# Designing a minibinder against FitB

The target is the probable ribonuclease FitB from Pseudomonadota.

Target sequence: MYRYLFDTNIVSELYKLRNDKMDVNVRQWLRGVNPSQTNISCITLSEIKTGILLKARKDKEQSDRLNDWFENNVLKAYQTKAFVVNNDIALLASEYHIPNKMDLNDAYIAATAKYHNLILVTRNTKDFIRCDVRLFNPFETA

Starting binder: MKMSKKNRKKLKKLLKKIDEGKGDAASALDFLNKTFGDDDDPEETQEAAKEIYEHLPESQKEWFTLFGYQ

This is the structural model for those sequences.
């Protein structure tokens, strides 16, 4: 059973797994985490790919490296298991816009974590405070 | 394919750290990137990666293969 839903920033940090530049707190936390406990939303796949496509406009070489990582690592890990936004998740996400509208993608990601009863792992726990989901920021010592 | 004496010594040092619980997927991938990759034979790198995989804890084996060395 999955335990963690990774936000886009967390998946992006996995790019640094191959070098000494990964955040030390995230690296330490990952020592106790198995990839089989983790999942993502299809929205996160879209956010990562969008960022890669936008990067090509300014640095084609880095964009190509990121796309190779995306296709060979991210998609291999998550493409067949990533959660889709079903009707129940979409309707739950709509509730998060009351009393104040939030980022659309964040609402879908929070609703996905809530629907599947997962811990939302994110650098930006403040953005999700009112979504009544369990939150964890691996960039901070706890 | 036979690994160099120098690289075998470095590998044994890493494997000992992993066995002592002081290694993870990140340190293993960093080791491979720093130790191999100049004009090294890809088979030497594959041999090292296979030994590292066998020594890593289960959770780190999956990080190592999915987001690192395949």
């Amino acid at each position: 059973m999955y335990r963690y839903l990774f936000d886009t920033n967390i998946v992006s940090e996995l790019y640094k797994l191959r070098n000494d530049k990964m955040d030390v707190n995230v690296r330490q936390w990952l020592r106790g985490v198995n990839p089989s406990q983790t999942n993502i939303s299809c929205i996160t796949l879209s956010e990562i790919k969008t960022g890669i496509l936008l990067k090509a406009r300014k640095d084609k070489e880095q964009s190509d490296r990121l796309n190779d990582w995306f296709e060979n690592n991210v998609l291999k890990a998550y493409q067949t298991k990533a959660f889709v936004v079903n009707n129940d998740i979409a309707l739950l996400a709509s509730e998060y816009h009351i009393p104040n509208k939030m980022d659309l993608n964040d609402a879908y990601i929070a609703a996905t974590a809530k629907y599947h009863n997962l811990i939302l792992v994110t650098r930006n726990t403040k953005d999700f405070i009112r979504c009544d989901v369990r939150l964890f920021n691996p960039f901070e010592t706890a | 394919m036979k690994m160099s004496k120098k690289n075998r010594k470095k590998l044994k040092k890493l494997l000992k750290k992993i066995d002592e619980g002081k290694g993870d997927a990140a340190s293993a991938l960093d080791f491979l990137n720093k130790t191999f990759g100049d004009d090294d034979d890809p088979e030497e790198t594959q041999e090292a990666a296979k030994e590292i995989y066998e020594h890593l804890p289960e959770s780190q084996k999956e990080w190592f293969t999915l987001f690192g060395y395949q």

All structures and effects on binding described here are computed predictions, not laboratory measurements.

## 1. G23→A and T65→S

For G23→A with T65→S, the model expects binding to fall. The binder's G23, in a loop, only grazes target R31, and its T65, in helix 4, has no steady partner. These contacts do not explain the loss, and the variant cannot be placed reliably. The starting design remains the incumbent.

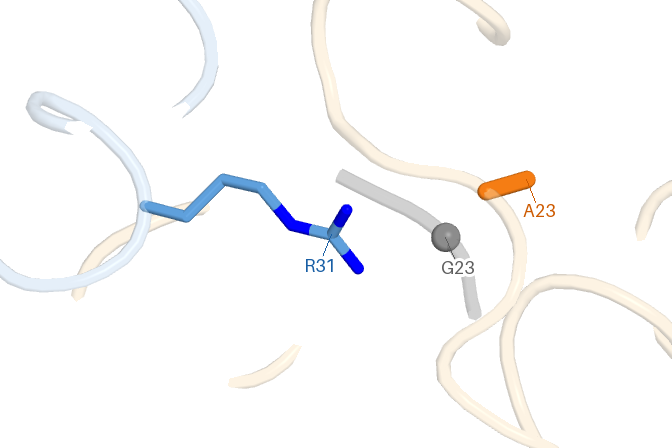
G23→A beside target R31, with the old side chain gray, the new one orange and target residues blue, as in all close-ups. Dashes in these pictures mark polar contacts in a single prediction; the text follows the consensus of the predictions, so the two can differ.

## 2. S27→D and F67→Y

Taken together, S27→D and F67→Y appear to disfavor predicted binding strongly. Binder S27, in helix 2, merely brushes target R27, whereas F67, in helix 4, nestles among the target's L14, L17, N73, V74 and A77. A hydroxyl could be awkward in that largely greasy patch, but with two swaps and an uncertain pose, neither can be blamed.

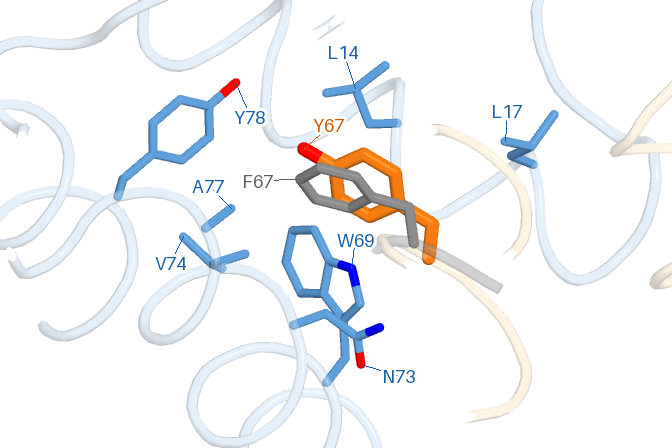
F67→Y among target L14, L17, N73, V74 and A77.

## 3. E62→R and F67→E

Predicted affinity after E62→R and F67→E stands far below that of the incumbent. The first swap reverses a charge on helix 4 beside target P35. The second offers a carboxylate to the target leucines that hold the phenyl ring. Burying that charge seems the likelier problem, although no dependable pose emerges to confirm it.

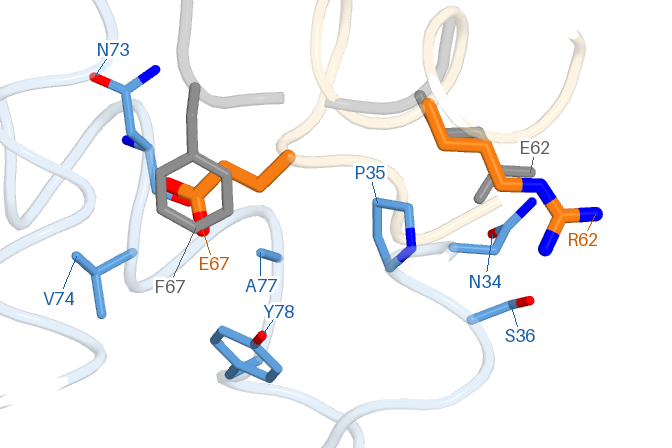
F67→E and E62→R laid onto the earlier design's pose, with target P35, N73, V74 and A77.

## 4. S27→W and F67→M

For S27→W with F67→M, the model expects binding to drop sharply. Methionine keeps binder position 67 hydrophobic but gives up the flat ring lying against target L14 and L17. Tryptophan adds considerable bulk where serine just reaches target R27. Either could be why the binder no longer settles.

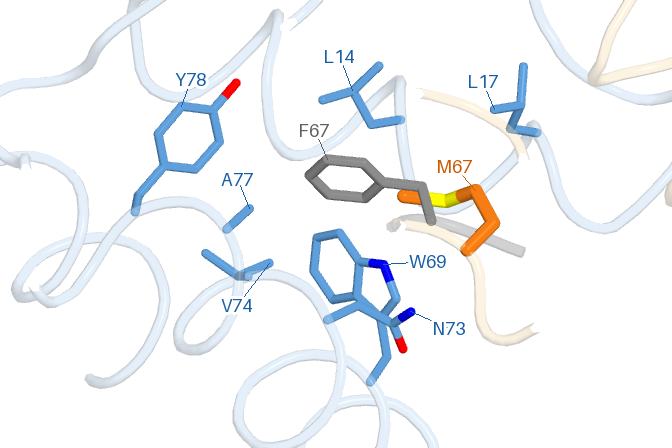
F67→M with target L14, L17, N73, V74 and A77.

## 5. K22→Y and L66→M

As a pair, K22→Y and L66→M appear to disfavor binding in the model. The binder's loop residue K22 hardly meets target R31. Its L66, in helix 4, rests against target P35 and A77 and makes a backbone hydrogen bond to target N73. Flexible methionine may fill that space less well than branched leucine, but the new contacts are uncertain.

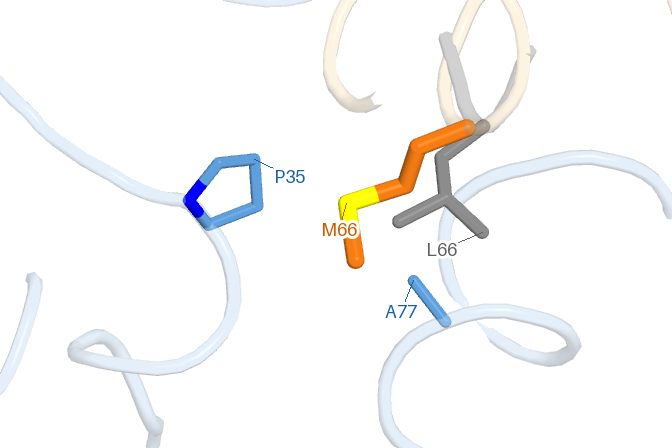
L66→M beside target P35 and A77.

## 6. S59→N and F67→Y

Computed affinity after S59→N and F67→Y stands below the incumbent's. Both swaps enlarge helix 4 side chains, one against target N34 and the other in the patch around target L14 and L17, and the pose becomes unreliable. Tyrosine has now appeared in two losing designs, though never alone.

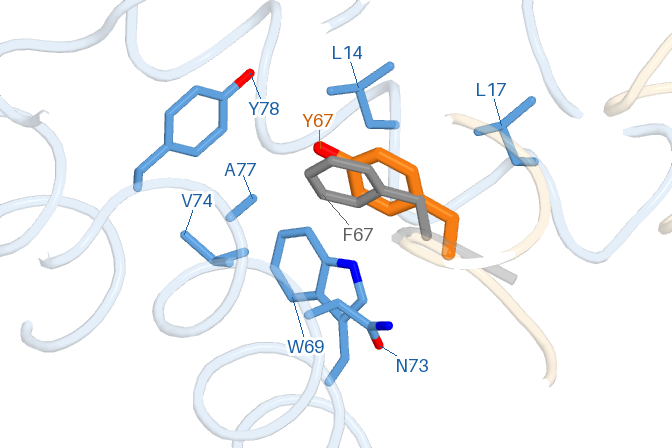
F67→Y with target L14, L17, W69, V74 and Y78.

## 7. K22→Y, W63→L and Q70→H

With K22→Y, W63→L and Q70→H, the model expects a steep fall in binding. Binder W63, in helix 4, spans the target's F6, L14, L30 and P35 and hydrogen-bonds to its V33 backbone. Leucine has neither that reach nor a side-chain donor. The other swaps alter a glancing contact with target R31 and the terminal glutamine's hydrogen bond to target K76, so the loss of a clear pose may have several causes.

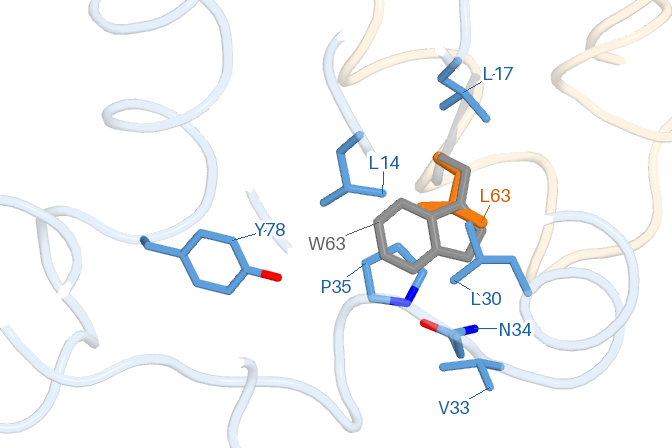
W63→L laid onto the earlier design's pose, with target L14, L30, V33 and P35.

## 8. D30→P, S59→E and Q60→F

In combination, D30→P, S59→E and Q60→F appear to weigh heavily against predicted binding. Removing binder D30 might relieve repulsion from target D20, but proline tends to distort helices, here helix 2. On helix 4, glutamate brings a charge beside target N34, and phenylalanine cannot make Q60's hydrogen bond to the backbone of target L30. There is no trustworthy pose to separate these effects.

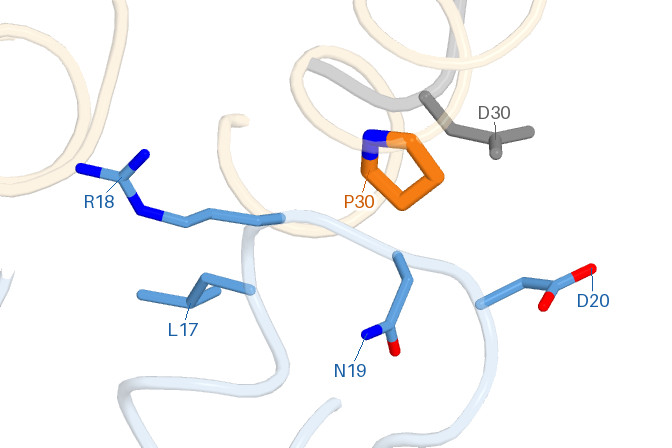
D30→P near target L17, R18, N19 and D20.

## 9. L29→V and F67→Y

Predicted affinity after L29→V and F67→Y stands far above that of the incumbent, and this design takes its place. The smaller V29, in helix 2, keeps leucine's contacts with target L17 and R18, but the binder shifts. Y67 still lies against target L14 and L17, now reaching target M22 in place of N73, V74 and A77.

Elsewhere, binder D30 gains a salt bridge to target R27, binder N33 hydrogen-bonds to the backbone of target L17, and binder W63 leans on target V33. In exchange, the binder loop loses G21's hydrogen bond to target R31 and D24's hold on target R27 and R31. Since tyrosine fares poorly in both designs that retain L29, valine may make room for a pose that suits it, though neither swap is tested alone.

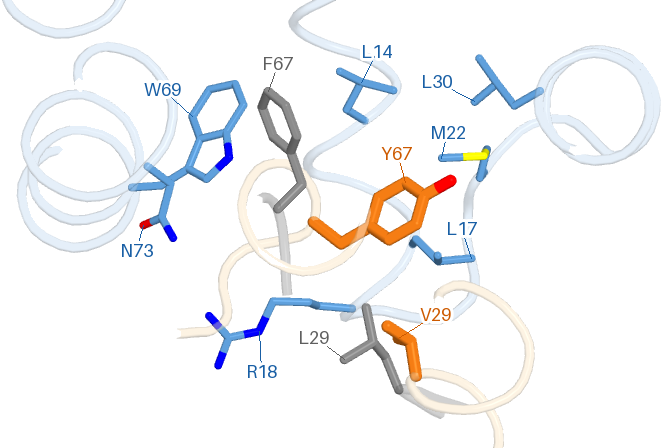
F67→Y and L29→V with target L14, L17, R18 and M22.

## 10. S27→D and S59→N

For S27→D with S59→N, the model expects binding to hold roughly steady. Binder D27 forms a salt bridge with target R31, and N59 touches target P35 just as serine does, while binder V29 loses contact with target R18. An added salt bridge evidently need not bring a net gain. Neither swap is kept.

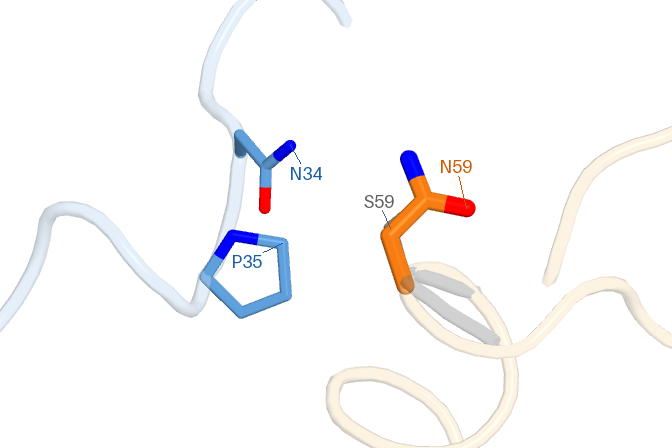
S59→N beside target N34 and P35.

## 11. D24→H and W63→Q

Together, D24→H and W63→Q appear to disfavor modelled binding severely. The binder's loop residue D24 only skims target R31 in the incumbent, while its W63 covers target F6, L14, L30, V33 and P35. Glutamine can donate a hydrogen bond but cannot replace the indole's broad nonpolar face, which probably explains why no convincing pose remains.

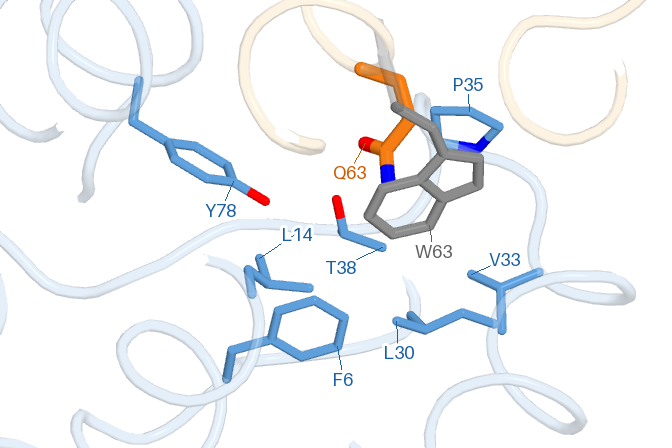
W63→Q among target F6, L14, L30, V33 and P35.

## 12. D30→K and Y69→E

Expected affinity after D30→K and Y69→E lies far below the incumbent's. Lysine might suit target D20, but it replaces the salt bridge to target R27 with like charges. In the binder's tail, Y69 lies along target R18 and makes a backbone hydrogen bond to target N73. Glutamate offers that arginine an opposite charge but no ring surface. With the placement uncertain, either swap could be responsible.

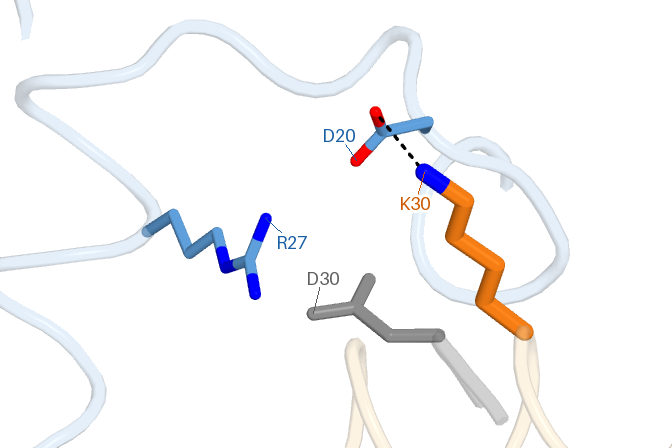
D30→K with target D20 and R27.

## 13. W63→F and Y67→W

For W63→F with Y67→W, the model expects much weaker binding. Phenylalanine cannot hydrogen-bond to the backbone of target V33, and tryptophan may crowd the space tyrosine occupies by target L14, L17 and M22. The binder finds no secure position, suggesting that aromatic character alone is not enough at one or both sites.

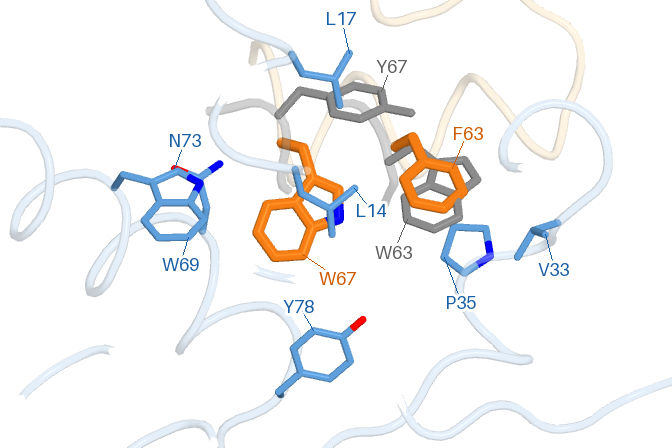
W63→F and Y67→W with target L14, L17, V33 and P35.

## 14. D24→Y and A26→G

Taken together, D24→Y and A26→G appear to cost a great deal of predicted binding. Y24 loses aspartate's faint contact with target R31. G26, in helix 2, trades light touches on target L17 and R27 for a backbone hydrogen bond to that arginine, and binder V29 leaves target R18. These modest changes hardly explain so large a drop, though glycine may destabilize the helix.

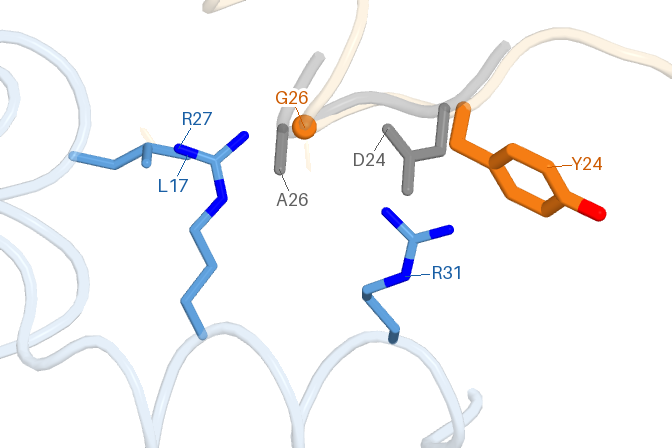
A26→G and D24→Y near target L17, R27 and R31.

## 15. A26→S, D39→G and E62→T

Modelled affinity after A26→S, D39→G and E62→T stands above the incumbent's, and all three swaps are carried forward. Where alanine makes only light contact, S26 hydrogen-bonds to target R27 through both backbone and side chain and rests against target R31. Binder loop position 39 still has no steady partner, and T62 keeps glutamate's contact with target P35.

The gain comes despite binder V29 losing target R18 and binder W63 losing target L14. Serine's small polar side chain is the most visible explanation, but its contribution is not isolated.

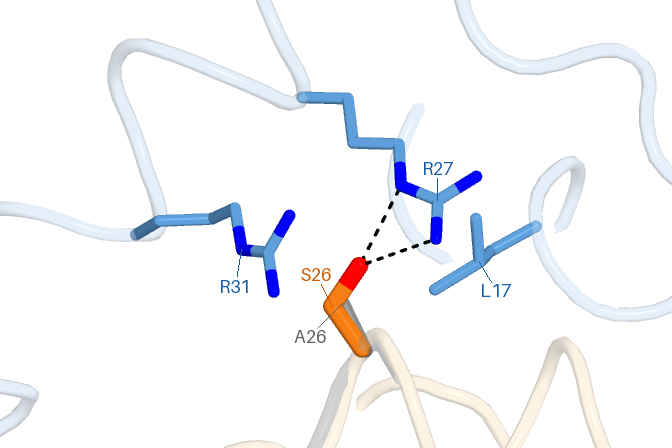
A26→S with target L17, R27 and R31.

## 16. T62→W, L66→F and Y67→W

For T62→W, L66→F and Y67→W, the model expects binding to fall a long way. In the incumbent, T62 meets target P35, L66 fits against target L14, A77 and Y78, and Y67 covers target L14, L17 and M22. Enlarging all three probably overfills this face of helix 4, though the resulting pose is too uncertain to show a clash.

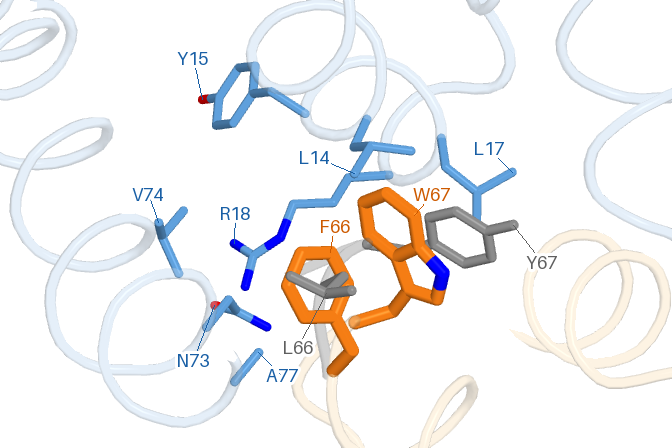
L66→F and Y67→W with target L14, L17, N73 and A77.

## 17. D24→S, D38→S and L66→K

As a set, D24→S, D38→S and L66→K appear to disfavor computed binding strongly. The incumbent's D24 now forms a salt bridge with target R31, which serine cannot preserve, while its loop residue D38 only brushes target R18 and N19. Lysine would bring a charge into leucine's nonpolar seat by target L14, A77 and Y78. That is plausibly the main cost, but the variant has no well-defined pose.

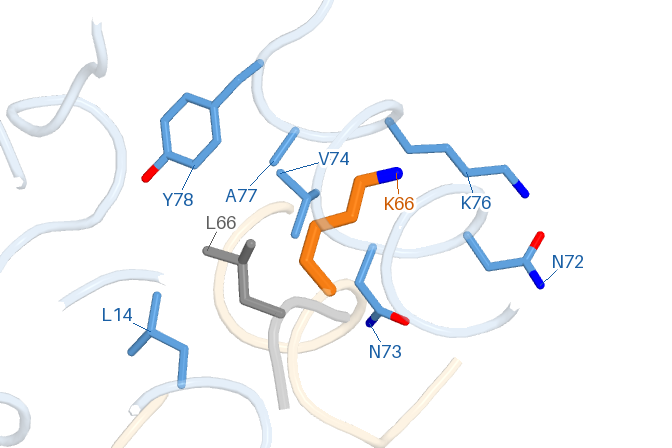
L66→K with target L14, N73, A77 and Y78.

## What FitB wants from a binder

The best design is design 15, which carries A26→S, L29→V, D39→G, E62→T and F67→Y. Its predicted binding is far better than the starting design's, and its interface is modelled with confidence.

Final binder: MKMSKKNRKKLKKLLKKIDEGKGDASSAVDFLNKTFGDGDDPEETQEAAKEIYEHLPESQKTWFTLYGYQ

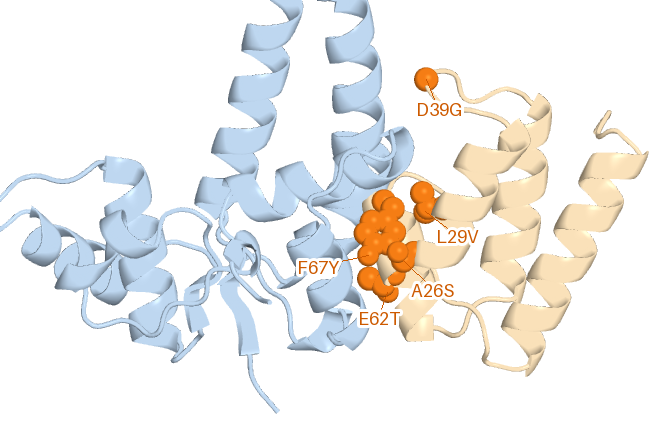
The whole final complex, with the target pale blue, the binder pale orange and side chains that differ from the start as orange spheres.

The predictions favor a closely fitted hydrophobic face on binder helix 4. Tryptophan at 63 covers target F6, L30, V33, P35 and T38 and hydrogen-bonds to the V33 backbone. Leucine at 66 fits target L14, A77 and Y78. Every design replacing either residue fares worse, though always alongside other swaps. Tyrosine at 67 meets target L14, L17 and M22, and is favored here only in company with the compact valine at binder position 29.

Around this core, the predictions favor polar and acidic partners for the target's arginines: binder S26 and D30 for target R27, and binder D24 for target R31. The best design also keeps its Y69 ring against target R18. Designs that put charge into the hydrophobic face, shrink the tryptophan, enlarge several helix 4 residues at once, or introduce proline or glycine into helix 2 are all predicted to bind much more weakly.